A leucine ends the chain of the target, archaeal elongation factor 1-beta, and lies among other hydrophobic side chains on a stretch of beta sheet edged with charged residues. The binder is a nanobody (VHH), numbered sequentially along its chain.

Target: MELNVVTTLRIMPTDPGIDLESIKEDLEEIVKQFGKIHKTEVKPVAFGLNSLEVVILLNDSKGGMEEIESRVRGLNGVGSVEVIDISRL

Starting design: QVQLVESGGGLVQPGGSLRLSCAASGIIFRDSFVGWYRQAPGKQRELVARSLDDDTTSYADSVKGRFTISRDNDKSTVYLQMNSLKPEDTAVYYCNIEDLLESTGRLRRSWGQGTQVTVSS

Predicted complex (target, then binder):
């Protein structure tokens, strides 16, 4: 199964106390069913709040983006999920 | 500015081997998606091999088992080892590198100048 789609997500926690590493671990379990995490980065946003930015590799025939978004939004501590970019390789 | 310099092409007999190299500058190579494309006269450019990271590679069916893509992140270089070459492999081979721009999050695509590979008796 060829990975040919690059998707960048921005995940905002509900508050500054949320453990972004725990969210990252849960995300890895979700994504591995559909593709692969290419990289992650923690970026400061405001008022001590950090976002988790994630680059995900997917296969366009297998899909999974909609399910990933839905499951990530349902994770404990996740306030929002934004798709920054989707590019085909 | 991104620069890609290909080398290693040439004339070889059927069954022979060549190793193509593509040295990159102006990018964070380790995070980049790298690949080789080829274009024969009168044909569309086609993907030959791609490396998404150290562990993830893919190949066109026509080259599986004969060609191997590899990367050296320390030298910012991608390679294509081509074995058991056939006349049908004759083409200009292009290095391709794609990286995510930090400022926009968008994918930037960069190409080398091409190197000729000719397989003939």

All structures and outcomes here are computed, and none has been tested by experiment. Each candidate is made from the best design so far and compared with it.

## Candidate 1

F33→D + R50→Y changes two binder residues: F33 in CDR1 rests on target V6, H38, L57 and L89, and R50 in CDR2 forms a salt bridge with target E2. With both mutations, predicted affinity falls sharply. No reliable bound arrangement emerges. A carboxylate on a hydrophobic patch is probably costly, but the lost salt bridge may also matter.

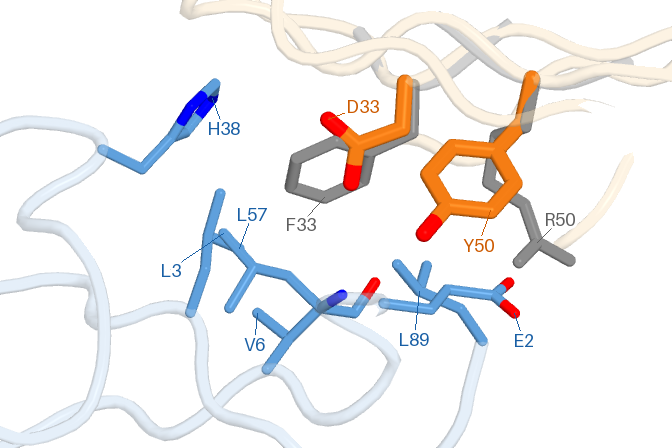
F33→D + R50→Y, laid onto the earlier design's pose near target E2, V6, H38 and L89, with old side chains gray, new ones orange and target residues blue. Here and below, any dashes link polar atoms that lie close in one sampled model; some don't hold up in repeat predictions, and the text doesn't count them.

## Candidate 2

F33→I replaces the ring lying on target V6, H38, L57 and L89 with a smaller, branched side chain. Here the mutation lowers predicted binding. I33 reaches only L89, and CDR3 contacts shift, with binder L107 replacing L100 on target V6. In this setting isoleucine seems to cover too little of the patch.

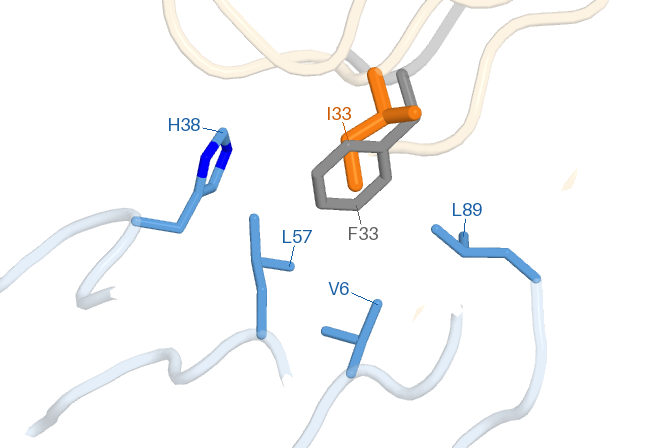
F33→I beside target V6, H38, L57 and L89.

## Candidate 3

E98→L + L107→F alters CDR3, where E98 grazes target L89 and L107 lies against target S87. With this pair, the binder is predicted to hold the target more firmly, and both mutations are carried forward.

F107 covers target V6 and V55 and makes a backbone hydrogen bond to D85, while L98 only brushes the surface. Binder R50 gains a hydrogen bond to the backbone of target L89, and binder E102 gains a salt bridge to target K39. Burying the valines under a ring plausibly helps, as might removing an acid near the target's C-terminus, but the two effects are not separated.

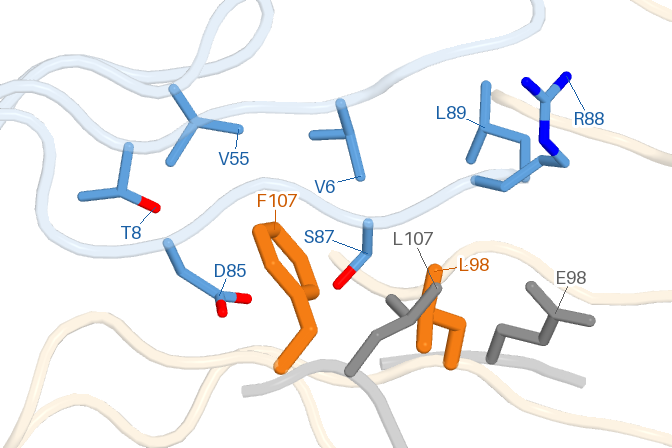
E98→L + L107→F with target V6, V55, D85, S87 and L89.

## Candidate 4

F107→K swaps the ring on target V6 and V55 for a flexible, positive side chain. Modelled binding deteriorates against the best design so far. K107 still touches V6 and adds a hydrogen bond to target T8 and a salt bridge to D85, but leaves V55. Exposed polar contacts apparently fail to repay the lost hydrophobic cover.

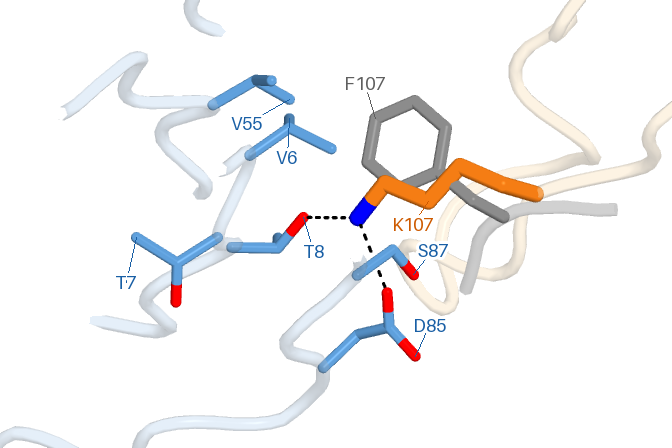
F107→K near target V6, T8, V55 and D85.

## Candidate 5

F33→T puts a small polar residue in place of the ring on target V6, H38, L57 and L89. Predicted affinity comes out about level, and the mutation is not kept. T33 touches only L89, while binder F107 spreads onto target T7 and D85. The altered CDR3 may compensate, making the ring at 33 dispensable.

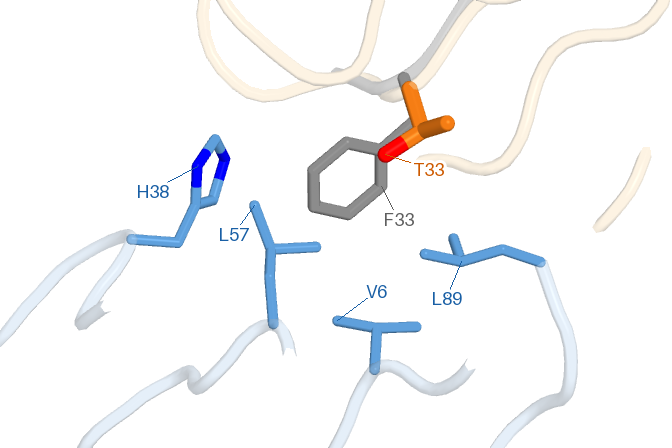
F33→T beside target V6, H38, L57 and L89.

## Candidate 6

G105→D + R106→D adds acids to CDR3. The backbone of G105 hydrogen-bonds to target T8, and R106 lies against target I84 and D85, forming a salt bridge with the latter. Predicted engagement of the target wanes greatly. D105 sits near target E53 and D106 near target D85, so repulsion is a likely cause, though neither mutation is tested alone.

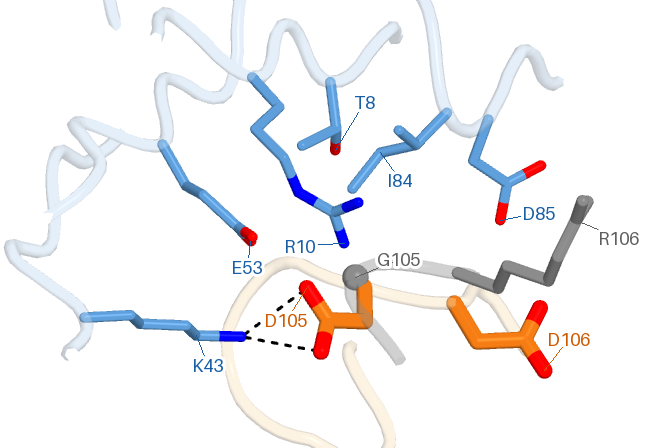
G105→D + R106→D near target T8, E53, I84 and D85.

## Candidate 7

F107→E introduces an acid where the ring covers target V6 and V55 and the backbone bonds to D85. With this mutation, affinity is expected to drop steeply. The model finds no dependable pose. Glutamate presumably covers the valines poorly and also repels D85, which would explain why it fares worse than lysine.

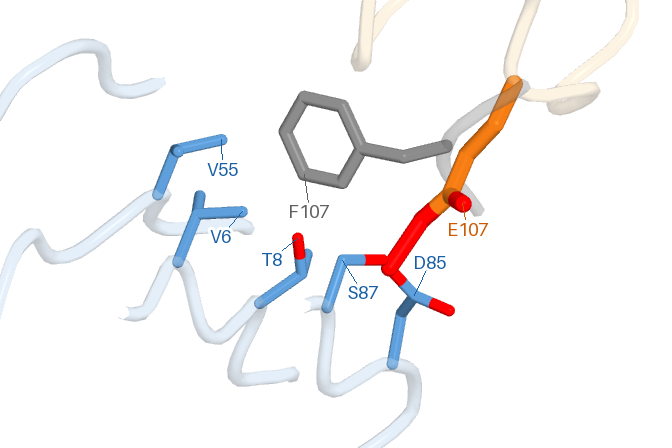
F107→E near target V6, V55 and D85.

## Candidate 8

G105→R adds a long, positive side chain to the glycine whose backbone bonds to target T8. Here predicted binding goes down. R105 forms a salt bridge with target E53 and touches I84, but lies close to K43. The T8 bond disappears, and binder L100 leaves target V55. The loop may need glycine's small size or flexibility more than a new ion pair.

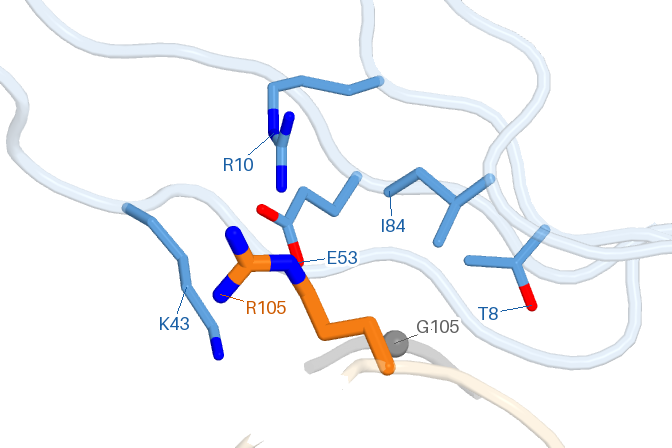
G105→R among target T8, K43, E53 and I84.

## Candidate 9

R50→N + F107→R replaces the arginine that rests on target L89 and bonds to its backbone, along with the ring on target V6 and V55. The binder is predicted to hold the target far less firmly, and no trustworthy pose is found. Charge again seems ill suited to position 107, but the shorter side chain at 50 may share the blame.

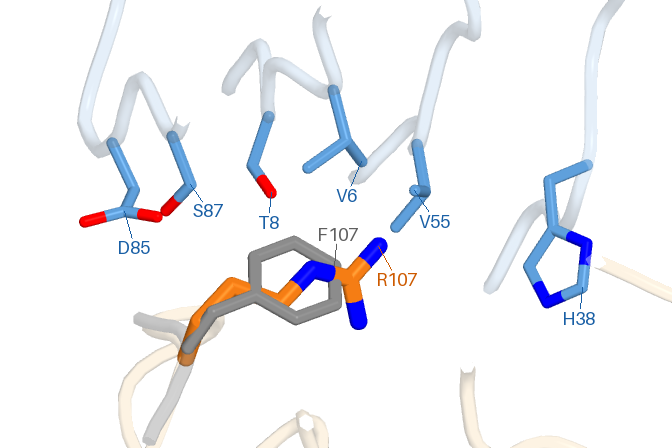
F107→R near target V6, V55, D85 and S87.

## Candidate 10

L98→K + S103→G changes two peripheral residues: L98 skims target V6, S87, R88 and L89, and S103 skims target K43. Modelled binding holds roughly steady, and neither mutation is kept. K98 leans on V6 and L89 and hydrogen-bonds to S87, while G103 stays marginal. These gains may be offset as binder L100 loses target V55 and binder E102 loses its salt bridge to target K39.

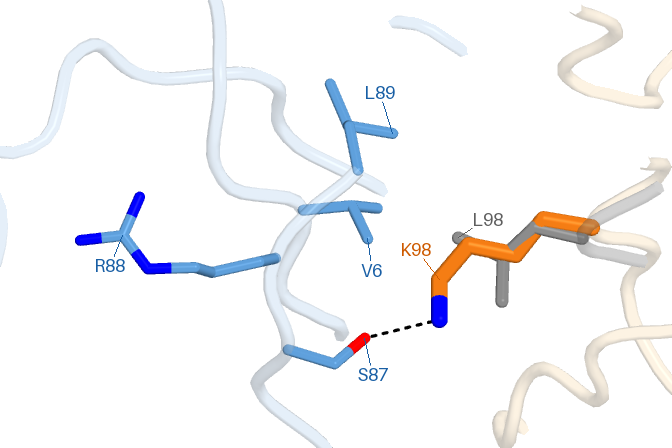
L98→K beside target V6, S87, R88 and L89.

## Candidate 11

E102→Q + F107→W neutralizes one residue and enlarges another. E102 pairs with target K39, sits near E41 and bonds through its backbone to K43, while F107 covers target V6 and V55. Predicted affinity comes out lower.

W107 keeps both valines, reaches target S87 and hydrogen-bonds to T8, but Q102 makes little contact, and binder L100 and G105 lose their holds on target V55 and T8. The larger ring may crowd the loop, or the glutamate may be missed.

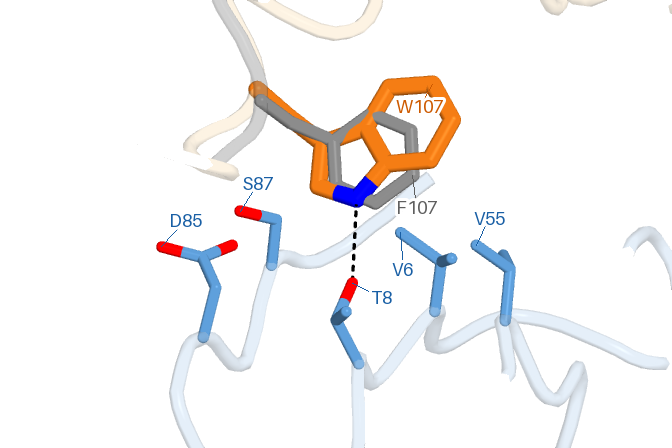
F107→W with target V6, T8, V55, D85 and S87.

## Candidate 12

F33→Y + G105→D adds a hydroxyl to the ring on target V6, H38, L57 and L89, and an acid to the glycine bonded to target T8. Engagement is predicted to weaken greatly.

Y33 keeps the ring's contacts and hydrogen-bonds to H38, though binder D31 loses its own bond there. D105 keeps the T8 bond and pairs with target K43, but lies near E53. Earlier results at 105 make the aspartate a suspect, without clearing the tyrosine.

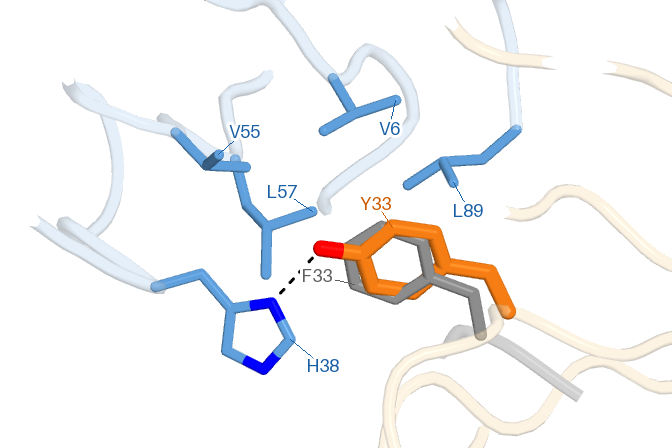
F33→Y beside target V6, H38, L57 and L89.

## Candidate 13

R106→P removes the arginine that bonds to the backbone of target I84 and forms a salt bridge with D85. With this mutation, affinity is expected to stay about the same, and it is not kept. P106 merely rests on D85, while binder S103 gains hydrogen bonds to target K39 and E41, and binder T104 takes over the bond to T8. The loop seems able to compensate for losing the arginine.

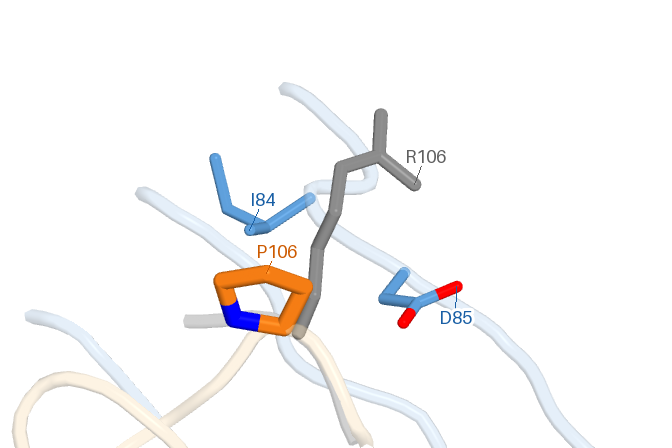
R106→P next to target I84 and D85.

## Candidate 14

F33→I again replaces the ring on target V6, H38, L57 and L89, now in a binder carrying L98 and F107. Here the mutation raises predicted binding, and it is carried forward.

I33 touches both V6 and L89, and binder F107 extends onto target T7 and D85. Threonine allowed the same extension but missed V6, as did isoleucine in the starting design. The value of a side chain at 33 therefore seems to depend on the neighboring CDR3.

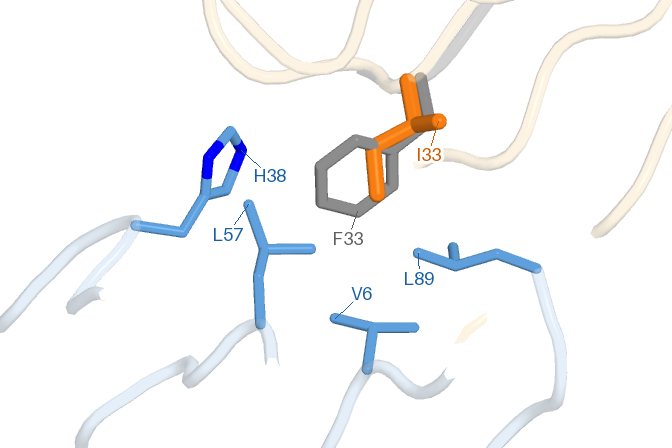
F33→I with target V6, H38, L57 and L89.

## Candidate 15

S58→Q lengthens a CDR2 residue that now makes no lasting contact with the target. With it, the binder is predicted to hold the target more firmly, and the mutation is kept. Q58 hydrogen-bonds to the backbone of target L3. The longer amide probably spans a gap that serine cannot, without disturbing other contacts.

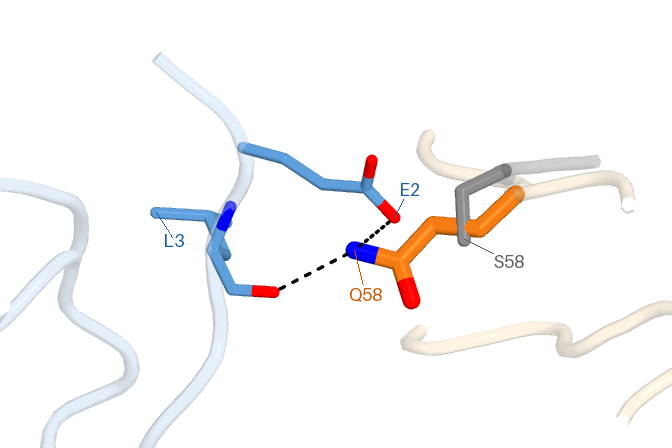
S58→Q near target E2 and L3.

## Candidate 16

L52→T + G105→H changes the CDR2 leucine lying on target L3, L57 and L89, and the glycine bonded to target T8. Modelled binding deteriorates severely. T52 retains only L57. H105 hydrogen-bonds to target E53 and touches I84, but the T8 bond goes, and binder L100 leaves target V55. Lost hydrophobic packing and a disturbed CDR3 could each contribute.

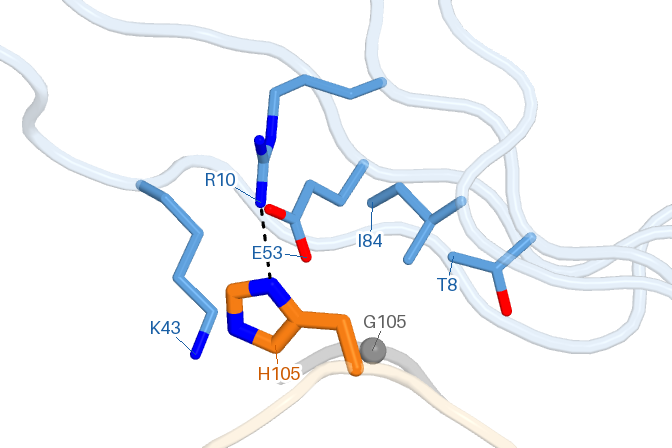
G105→H among target T8, K43, E53 and I84.

## What the target wants

The best design overall is candidate 15, carrying F33→I + S58→Q + E98→L + L107→F. It is predicted to bind far better than the starting design, with a confidently modelled interface.

Final design: QVQLVESGGGLVQPGGSLRLSCAASGIIFRDSIVGWYRQAPGKQRELVARSLDDDTTQYADSVKGRFTISRDNDKSTVYLQMNSLKPEDTAVYYCNILDLLESTGRFRRSWGQGTQVTVSS

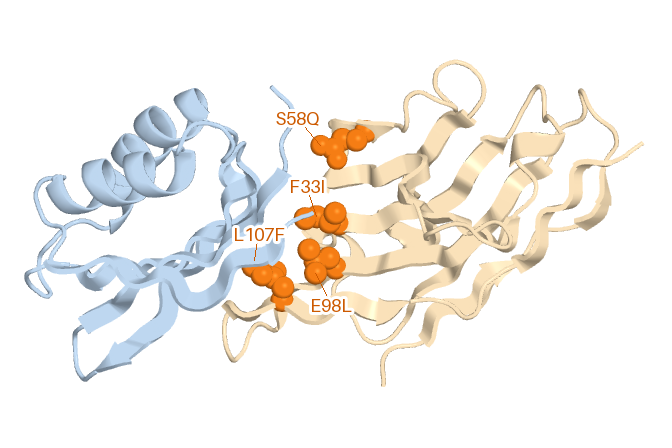
The final complex, with the target pale blue, the binder pale orange and side chains that differ from the start as orange spheres.

The predictions favor hydrophobic cover over target L3, V6, V55, L57 and L89. Phenylalanine at binder position 107 has the clearest support, and alongside it isoleucine suits 33. L52 and L100 complete the cover, though neither is tested alone.

Around this center, the favored design bonds to the target's backbone through binder R50, Q58, R106 and R109, and glutamine outperforms serine at 58. Binder D31 and E102 pair with target K39, and binder D53 with target K36. Positions 98, 103 and 106 appear to tolerate some change.

The predictions argue against charge at 107, acids facing the hydrophobic patch or target E53 and D85, and replacing G105, since every candidate that does so loses ground. They give little reward for a new salt bridge that costs hydrophobic packing, and they suggest retesting a rejected mutation once its neighbors have changed.